Minibinder variants against the BAH domain of mouse Bromo adjacent homology domain-containing 1 protein

Target sequence: ETIRVRDTVLLKSGPRKTSTPYVAKISALWENPESGELMMSLLWYYRPEHLQGGRSPSMHEPLQNEVFASRHQDQNSVACIEEKCYVLTFAEYCRFCAMAKRRGEGLPSRKTALVPPSADYSTPPHRTVPEDTDPELVFLCRHVYDFRHGRILKNP

Starting binder: QYFTSLEQVLRFALRVLDTEAVEELFEEMKAAGPKTDKEKKEFMVKFMEKELGIKLKLEVPEEN

Computed backbone of the complex, before any changes:
């Protein structure tokens, strides 16, 4: 499986396999010249349970698999990656849900899929979601979390 | 029927509309561009009311 800059990935969060993985976007990749270890720069996504203040009243219920973008950068070994995942806008997420419903009902694929599986479209490769992707690998991002001030930044 | 959250409305729409109607809903919603969760909920409810010929109710606000 190929990992590229701008891909989003699940990362090991602890020593146990039952630990819920972190979600991050890869912003850079390189090889440590001395050790040969593959390294990456990350931008963290926060899960709802990890936000300061927990479940805000103004956020009655986050959507299933919702994550929040941040400016929180870090570096880590590529060896910590568990799996490639997909972080979508609300419109893209809805279209993925419709695509999954169509597939679950046994209907033929449509060329109008939100994130087509093939080339010949302007969507960047990191936002191309395979039609048969496990829904647990598909996340929604609607908002940015300001980790320095502990608040969600909402668009106008 | 009452809806209190965007997730409840989305899940209901996926359950009660056929696939072609769901696809139409999401294309129309993308074009209309609702910004807030409330606007998205209202858009989906309005669409479903027209498609199914029924009346639905959004979340009951706290009355003061």
């Amino acid at each position: 499986e190929t990992i590229r800059v701008r891909d989003t990935v699940l990362l090991k969060s602890g020593p146990r396999k039952t630990s819920t993985p972190y979600v991050a976007k890869i912003s850079a990749l390189w090889e440590n010249p001395e050790s040969g270890e593959l390294m990456m720069s990350l931008l963290w996504y926060y899960r709802p349970e990890h936000l300061q203040g927990g479940r805000s009243p103004s956020m009655h219920e986050p959507l299933q698999n919702e994550v929040f973008a941040s400016r929180h950068q870090d570096q880590n070994s590529v060896a910590c990656i568990e799996e490639k995942c997909y972080v979508l806008t609300f419109a893209e997420y809805c279209r993925f849900c419709a695509m999954a419903k169509r597939r679950g009902e046994g209907l033929p694929s449509r060329k109008t899929a939100l994130v087509p599986p093939s080339a010949d479209y302007s969507t960047p490769p990191h936002r191309t979601v395979p039609e048969d992707t496990d829904p647990e690998l598909v996340f929604l991002c609607r908002h940015v979390y300001d980790f320095r001030h502990g608040r969600i930044l909402k668009n106008p | 029927q009452y809806f209190t959250s965007l997730e409840q409305v989305l899940r209901f729409a996926l359950r009660v509309l056929d696939t072609e109607a769901v696809e139409e809903l999401f294309e129309e919603m993308k074009a209309a561009g609702p910004k807030t969760d409330k606007e998205k909920k209202e858009f989906m409810v309005k669409f479903m009311e027209k498609e199914l010929g029924i009346k639905l109710k959004l979340e009951v606000p706290e009355e003061n």

All structures and binding changes below are computed rather than measured, reflecting how a structure prediction model rates each variant's interface.

1. The first candidate carries E63→D, shortening a binder loop residue that has no stable contact with the target. Predicted affinity is essentially unchanged, and the starting design remains the incumbent. D63 only grazes target M59, and hydrogen bonds gained elsewhere with target E61, L63 and Q64 bring no evident benefit.

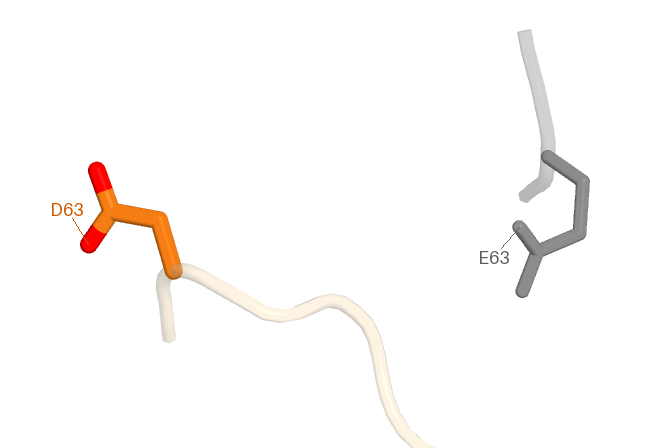
E63→D, with the old binder overlaid on the new pose; close-ups show old side chains in gray, new ones in orange and target residues in blue, though none is near enough here. Dashes in these pictures mark polar contacts in a single prediction; only those that persist from model to model count as bonds in the text.

2. F26→Y adds a hydroxyl to a ring in binder helix 2 that rests against target C94 and A98. The mutation is computed to be unfavorable and is dropped. The binder can no longer be placed reliably; this nonpolar patch probably lacks room or a partner for the hydroxyl.

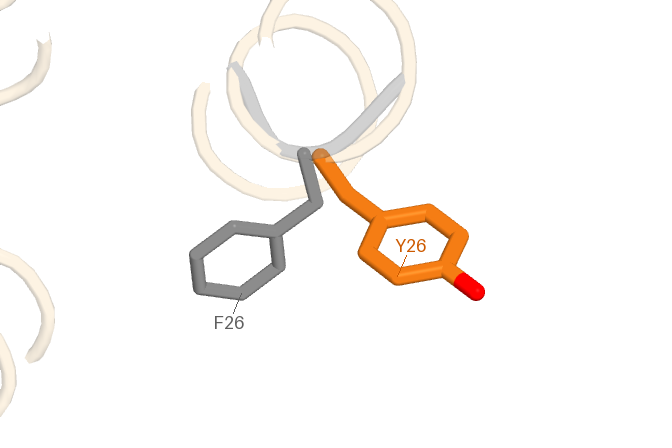
F26→Y, with the old binder overlaid on the new pose.

3. In S5→H/L6→S/L14→E, binder loop residue S5 only brushes target E61. In helix 1, L6 packs against target L63, F90 and R142, while L14 meets target C97 and makes a backbone hydrogen bond to K101. The candidate ranks worse and is discarded. Its pose is uncertain. Making two packing leucines polar is a plausible cause, although no mutation is isolated.

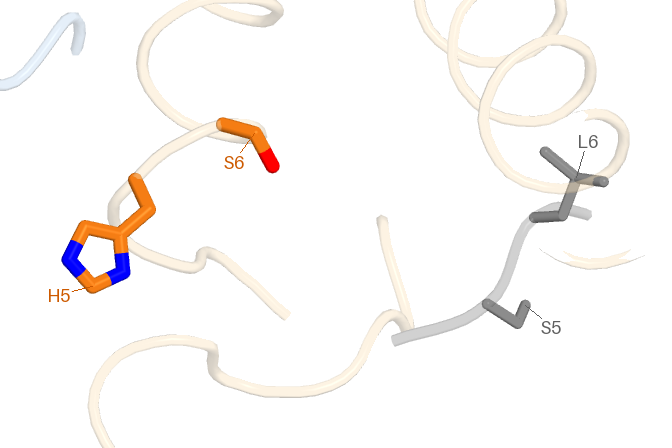
L6→S/S5→H, with the old binder superposed on the new pose.

4. E7→Q/V9→T/M29→Q/K40→Q spans all three binder helices. E7 lies against target L63 and Q64, near the like-charged E61; V9 has no lasting contact; M29 and K40 both touch target F90. The set is computed to be neutral, so the incumbent stays. Q7 adds a hydrogen bond to the target Q64 backbone and Q40 retains the packing, but Q29 only skims target F90 and C94. Gains and losses may cancel.

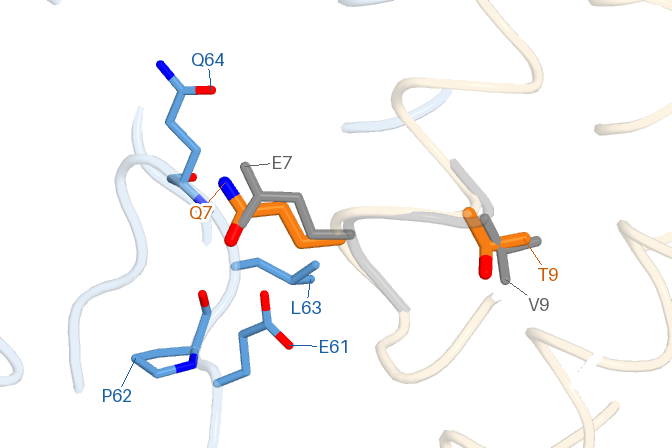
E7→Q/V9→T with target E61, P62, L63 and Q64.

5. T19→V alters a binder helix 2 residue that contacts target R102 and L107 and hydrogen-bonds to E105. Predicted affinity is higher, and the candidate becomes the incumbent. V19 gives up the hydrogen bond, keeps the packing and also reaches target K101. A methyl in place of the hydroxyl probably suits the leucine and the aliphatic stems of lysine and arginine.

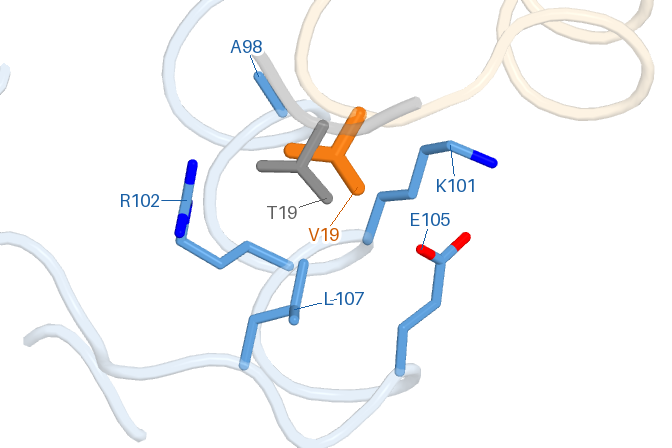
T19→V with target A98, K101, R102, E105 and L107.

6. Q8→E places a charge at a binder helix 1 position with no persistent target contact. The candidate ranks level with the incumbent and is not kept. E8 likewise engages nothing, which presumably explains the tolerance.

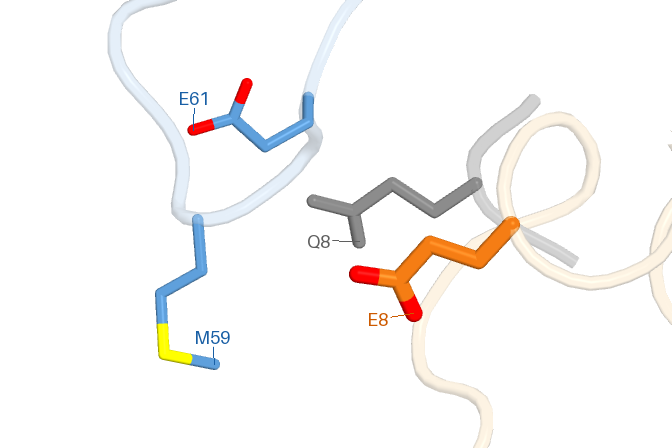
Q8→E with target M59 and E61.

7. E7→Q alone neutralizes the binder helix 1 glutamate that leans on target L63. Predicted affinity hardly moves, and the incumbent stands. Q7 contacts target P62, L63 and E66, hydrogen-bonding to the last. Binder E23 meanwhile loses its salt bridge to target R110, possibly offsetting the gain.

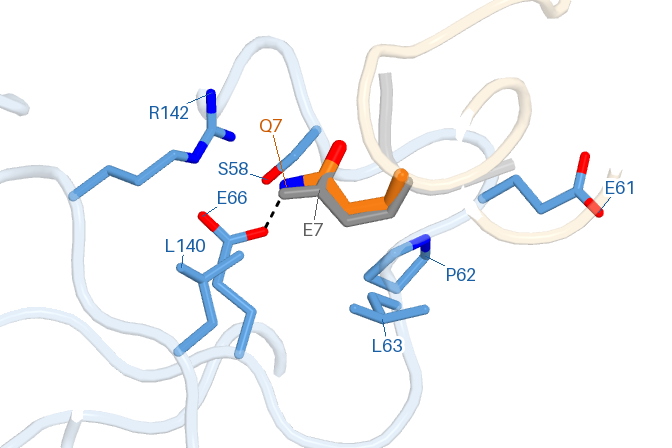
E7→Q with nearby target residues, including E61, P62, L63 and E66.

8. R11→K/V19→T/K57→I changes two binder residues without stable contacts, in helix 1 and a loop, together with the valine seated against target K101, R102 and L107. The combination is expected to hurt and is rejected. K11 gains contact with target L63, while T19 trades packing on target K101 for the E105 hydrogen bond. Given candidate 5, the reversion is the likeliest cause.

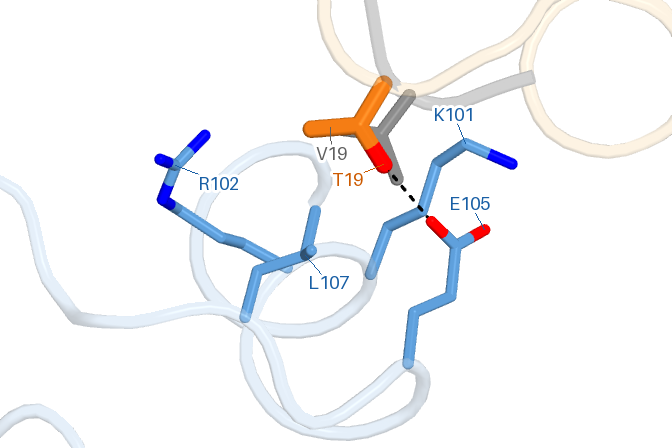
V19→T with target K101, R102, E105 and L107.

9. V19→Q puts a longer, polar side chain where the binder's valine meets target K101, R102 and L107. It is predicted to destabilize the complex severely, and valine is retained. No dependable pose emerges. The site seems to prefer a compact, nonpolar residue to a flexible amide.

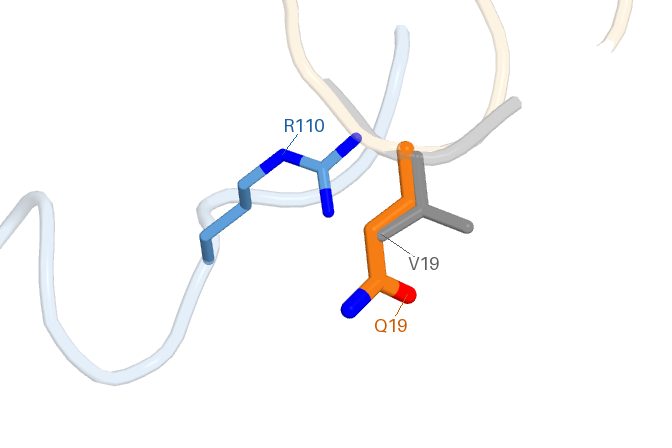
V19→Q with target R110, the old binder overlaid on the new pose.

10. In E7→Q/K40→H/K41→S/E63→D, binder E7 touches target L63 and K40, in helix 3, touches target F90; binder K41 and E63 have no regular partners. This candidate ranks far better and takes over as incumbent. Q7 packs against target L63 and Q64 and hydrogen-bonds to the Q64 backbone. H40 rests on target F90, S41 stays free, and D63 grazes target K154. Histidine's ring may suit the phenylalanine, but neither helix 3 mutation is tested alone, and the other two are individually neutral in earlier backgrounds, so the credit belongs to the set.

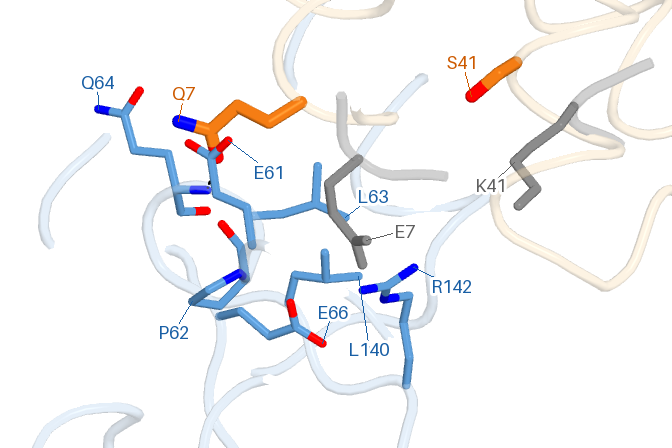
E7→Q/K41→S with nearby target residues, including E61, L63, Q64 and R142.

11. Q7→V/L17→W/V19→D replaces the binder glutamine at target L63 and Q64, a loop leucine with a backbone hydrogen bond to target K101, and the valine at target K101, R102 and L107. Predicted affinity is much lower, leaving the incumbent in place. The pose is too uncertain to assign contacts. A carboxylate at position 19 plausibly disrupts nonpolar packing despite the basic neighbors, though the other mutations may contribute.

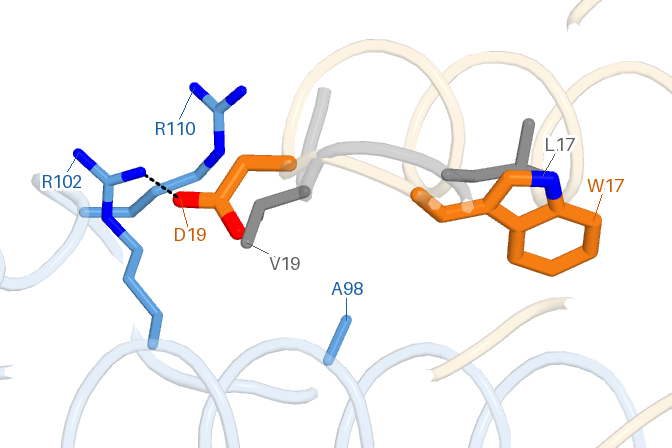
V19→D/L17→W with target A98, R102 and R110, the old binder overlaid on the new pose.

12. E62→D shortens a residue in the binder's C-terminal loop that has no settled target contact. It is expected neither to help nor to hurt and is not adopted. D62 remains unengaged, and hydrogen bonds gained and lost elsewhere may balance.

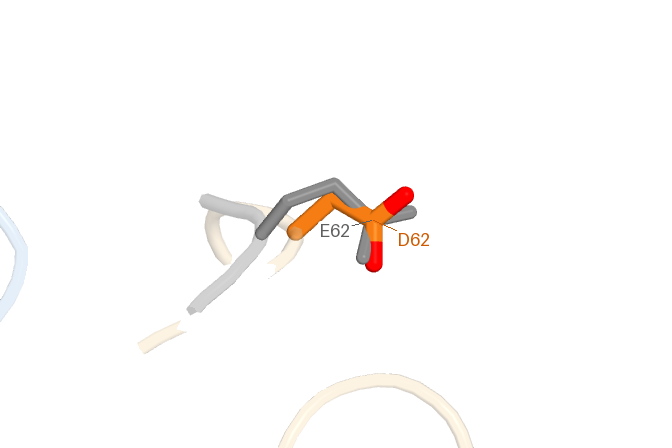
E62→D, with no target residue close enough to draw.

13. R15→Q/V19→T/H40→Q/V60→F affects binder R15, which skims target K101; V19, on target K101, R102 and L107; H40, on target F90; and the unengaged loop residue V60. The ranking is about the same, and the incumbent holds. Q15 makes no stable contact, T19 again exchanges target K101 for E105, Q40 stays on target F90, and F60 reaches target H60. That contact and others gained elsewhere may compensate for the threonine.

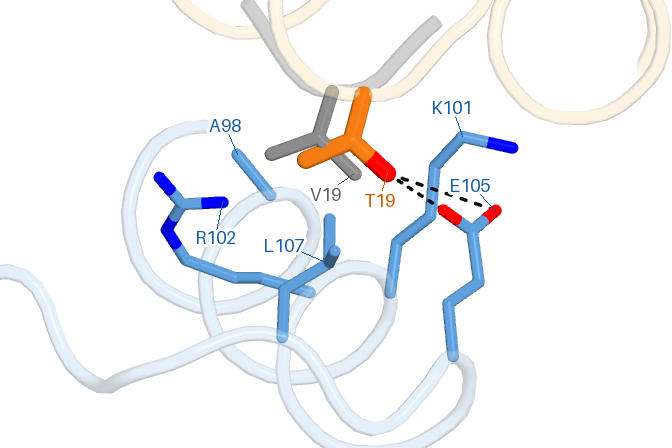
V19→T with target A98, K101, R102, E105 and L107.

14. R11→D/M29→Q/D37→N changes one residue in each binder helix. R11 lacks a steady partner, M29 now only brushes target F90 and C94, and D37 forms a salt bridge with target R142. The set is computed to be slightly favorable and is carried forward. D11 remains free, Q29 keeps the marginal contacts, and N37 replaces the salt bridge with a hydrogen bond. These contacts do not explain the small gain.

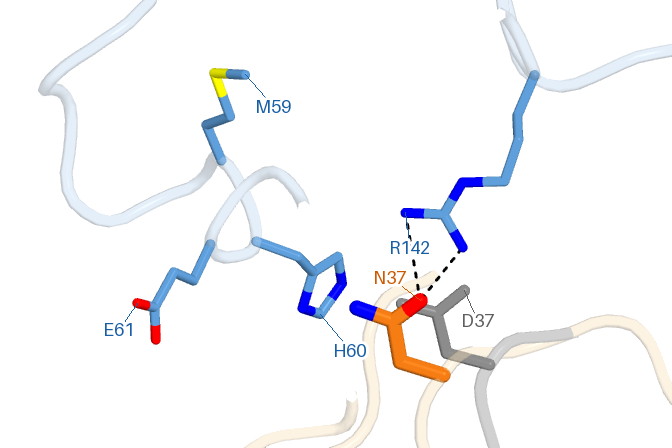
D37→N with target M59, H60, E61 and R142.

15. In L10→F/V22→Y/E27→D/D63→Q, binder L10 in helix 1 lightly touches target Y93. In helix 2, V22 sits against target A98 and K101, and E27 forms a salt bridge with target R95. Binder loop residue D63 meets target H60 through packing and a backbone hydrogen bond. The candidate ranks far worse and is set aside. No reliable pose is found. The larger aromatics may crowd the target helix, and aspartate may fall short of R95, but the effects cannot be separated.

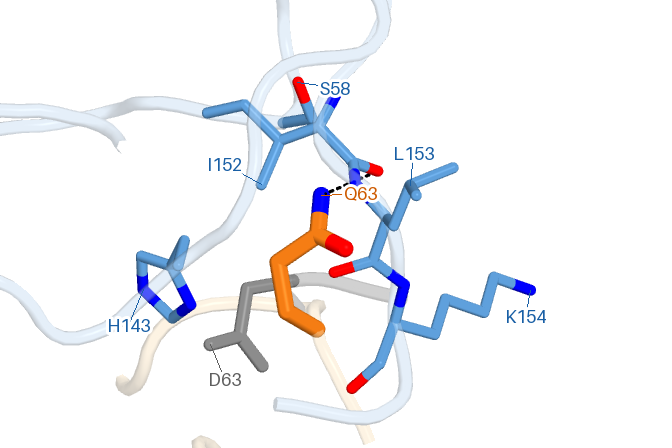
D63→Q with target S58, H143, I152, L153 and K154, the old binder overlaid on the new pose.

The best design overall is candidate 14, which carries E7→Q/R11→D/T19→V/M29→Q/D37→N/K40→H/K41→S/E63→D and has much higher predicted affinity than the start.

Final binder: QYFTSLQQVLDFALRVLDVEAVEELFEEQKAAGPKTNKEHSEFMVKFMEKELGIKLKLEVPEDN

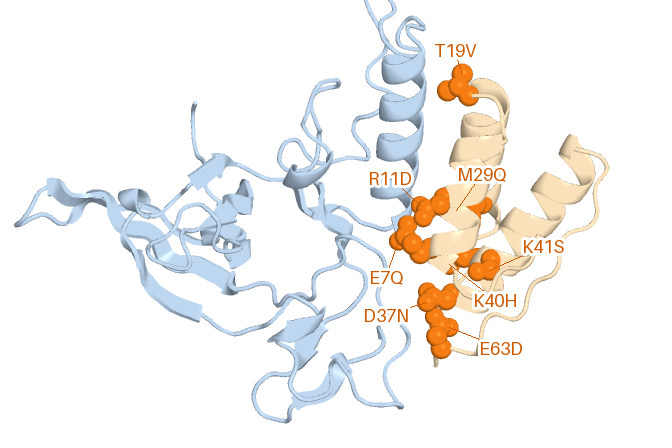
The final complex, with the target in pale blue, the binder in pale orange and side chains that differ from the start as orange spheres.

The predictions favor a binder that lays nonpolar side chains along the target helix running from F90 to E105. Binder L6 covers target F90 and loop residue L63, L14 covers C97, V22 covers A98 and K101, and F26 covers C94 and A98. The clearest preference is at binder position 19, where compact, nonpolar valine outranks threonine and far outranks glutamine. Alongside this face, binder E23 pairs with target R102 and R110, and E27 with R95, while binder L14 and L17 make backbone hydrogen bonds to target K101.

At the edges, the favored design sets polar binder residues Q7 against target L63 and Q64, N37 against R142 and H40 against F90, with the tail backbone hydrogen-bonded to target H60. These mutations are predicted to help only as parts of sets. The predictions argue against glutamine at binder position 19 and tyrosine at 26. Less certainly, because the evidence comes from combined mutations, they also disfavor a negative charge at 19, polar replacements for L6 and L14, bulky aromatics at 10, 17 and 22, and a shorter acid at 27.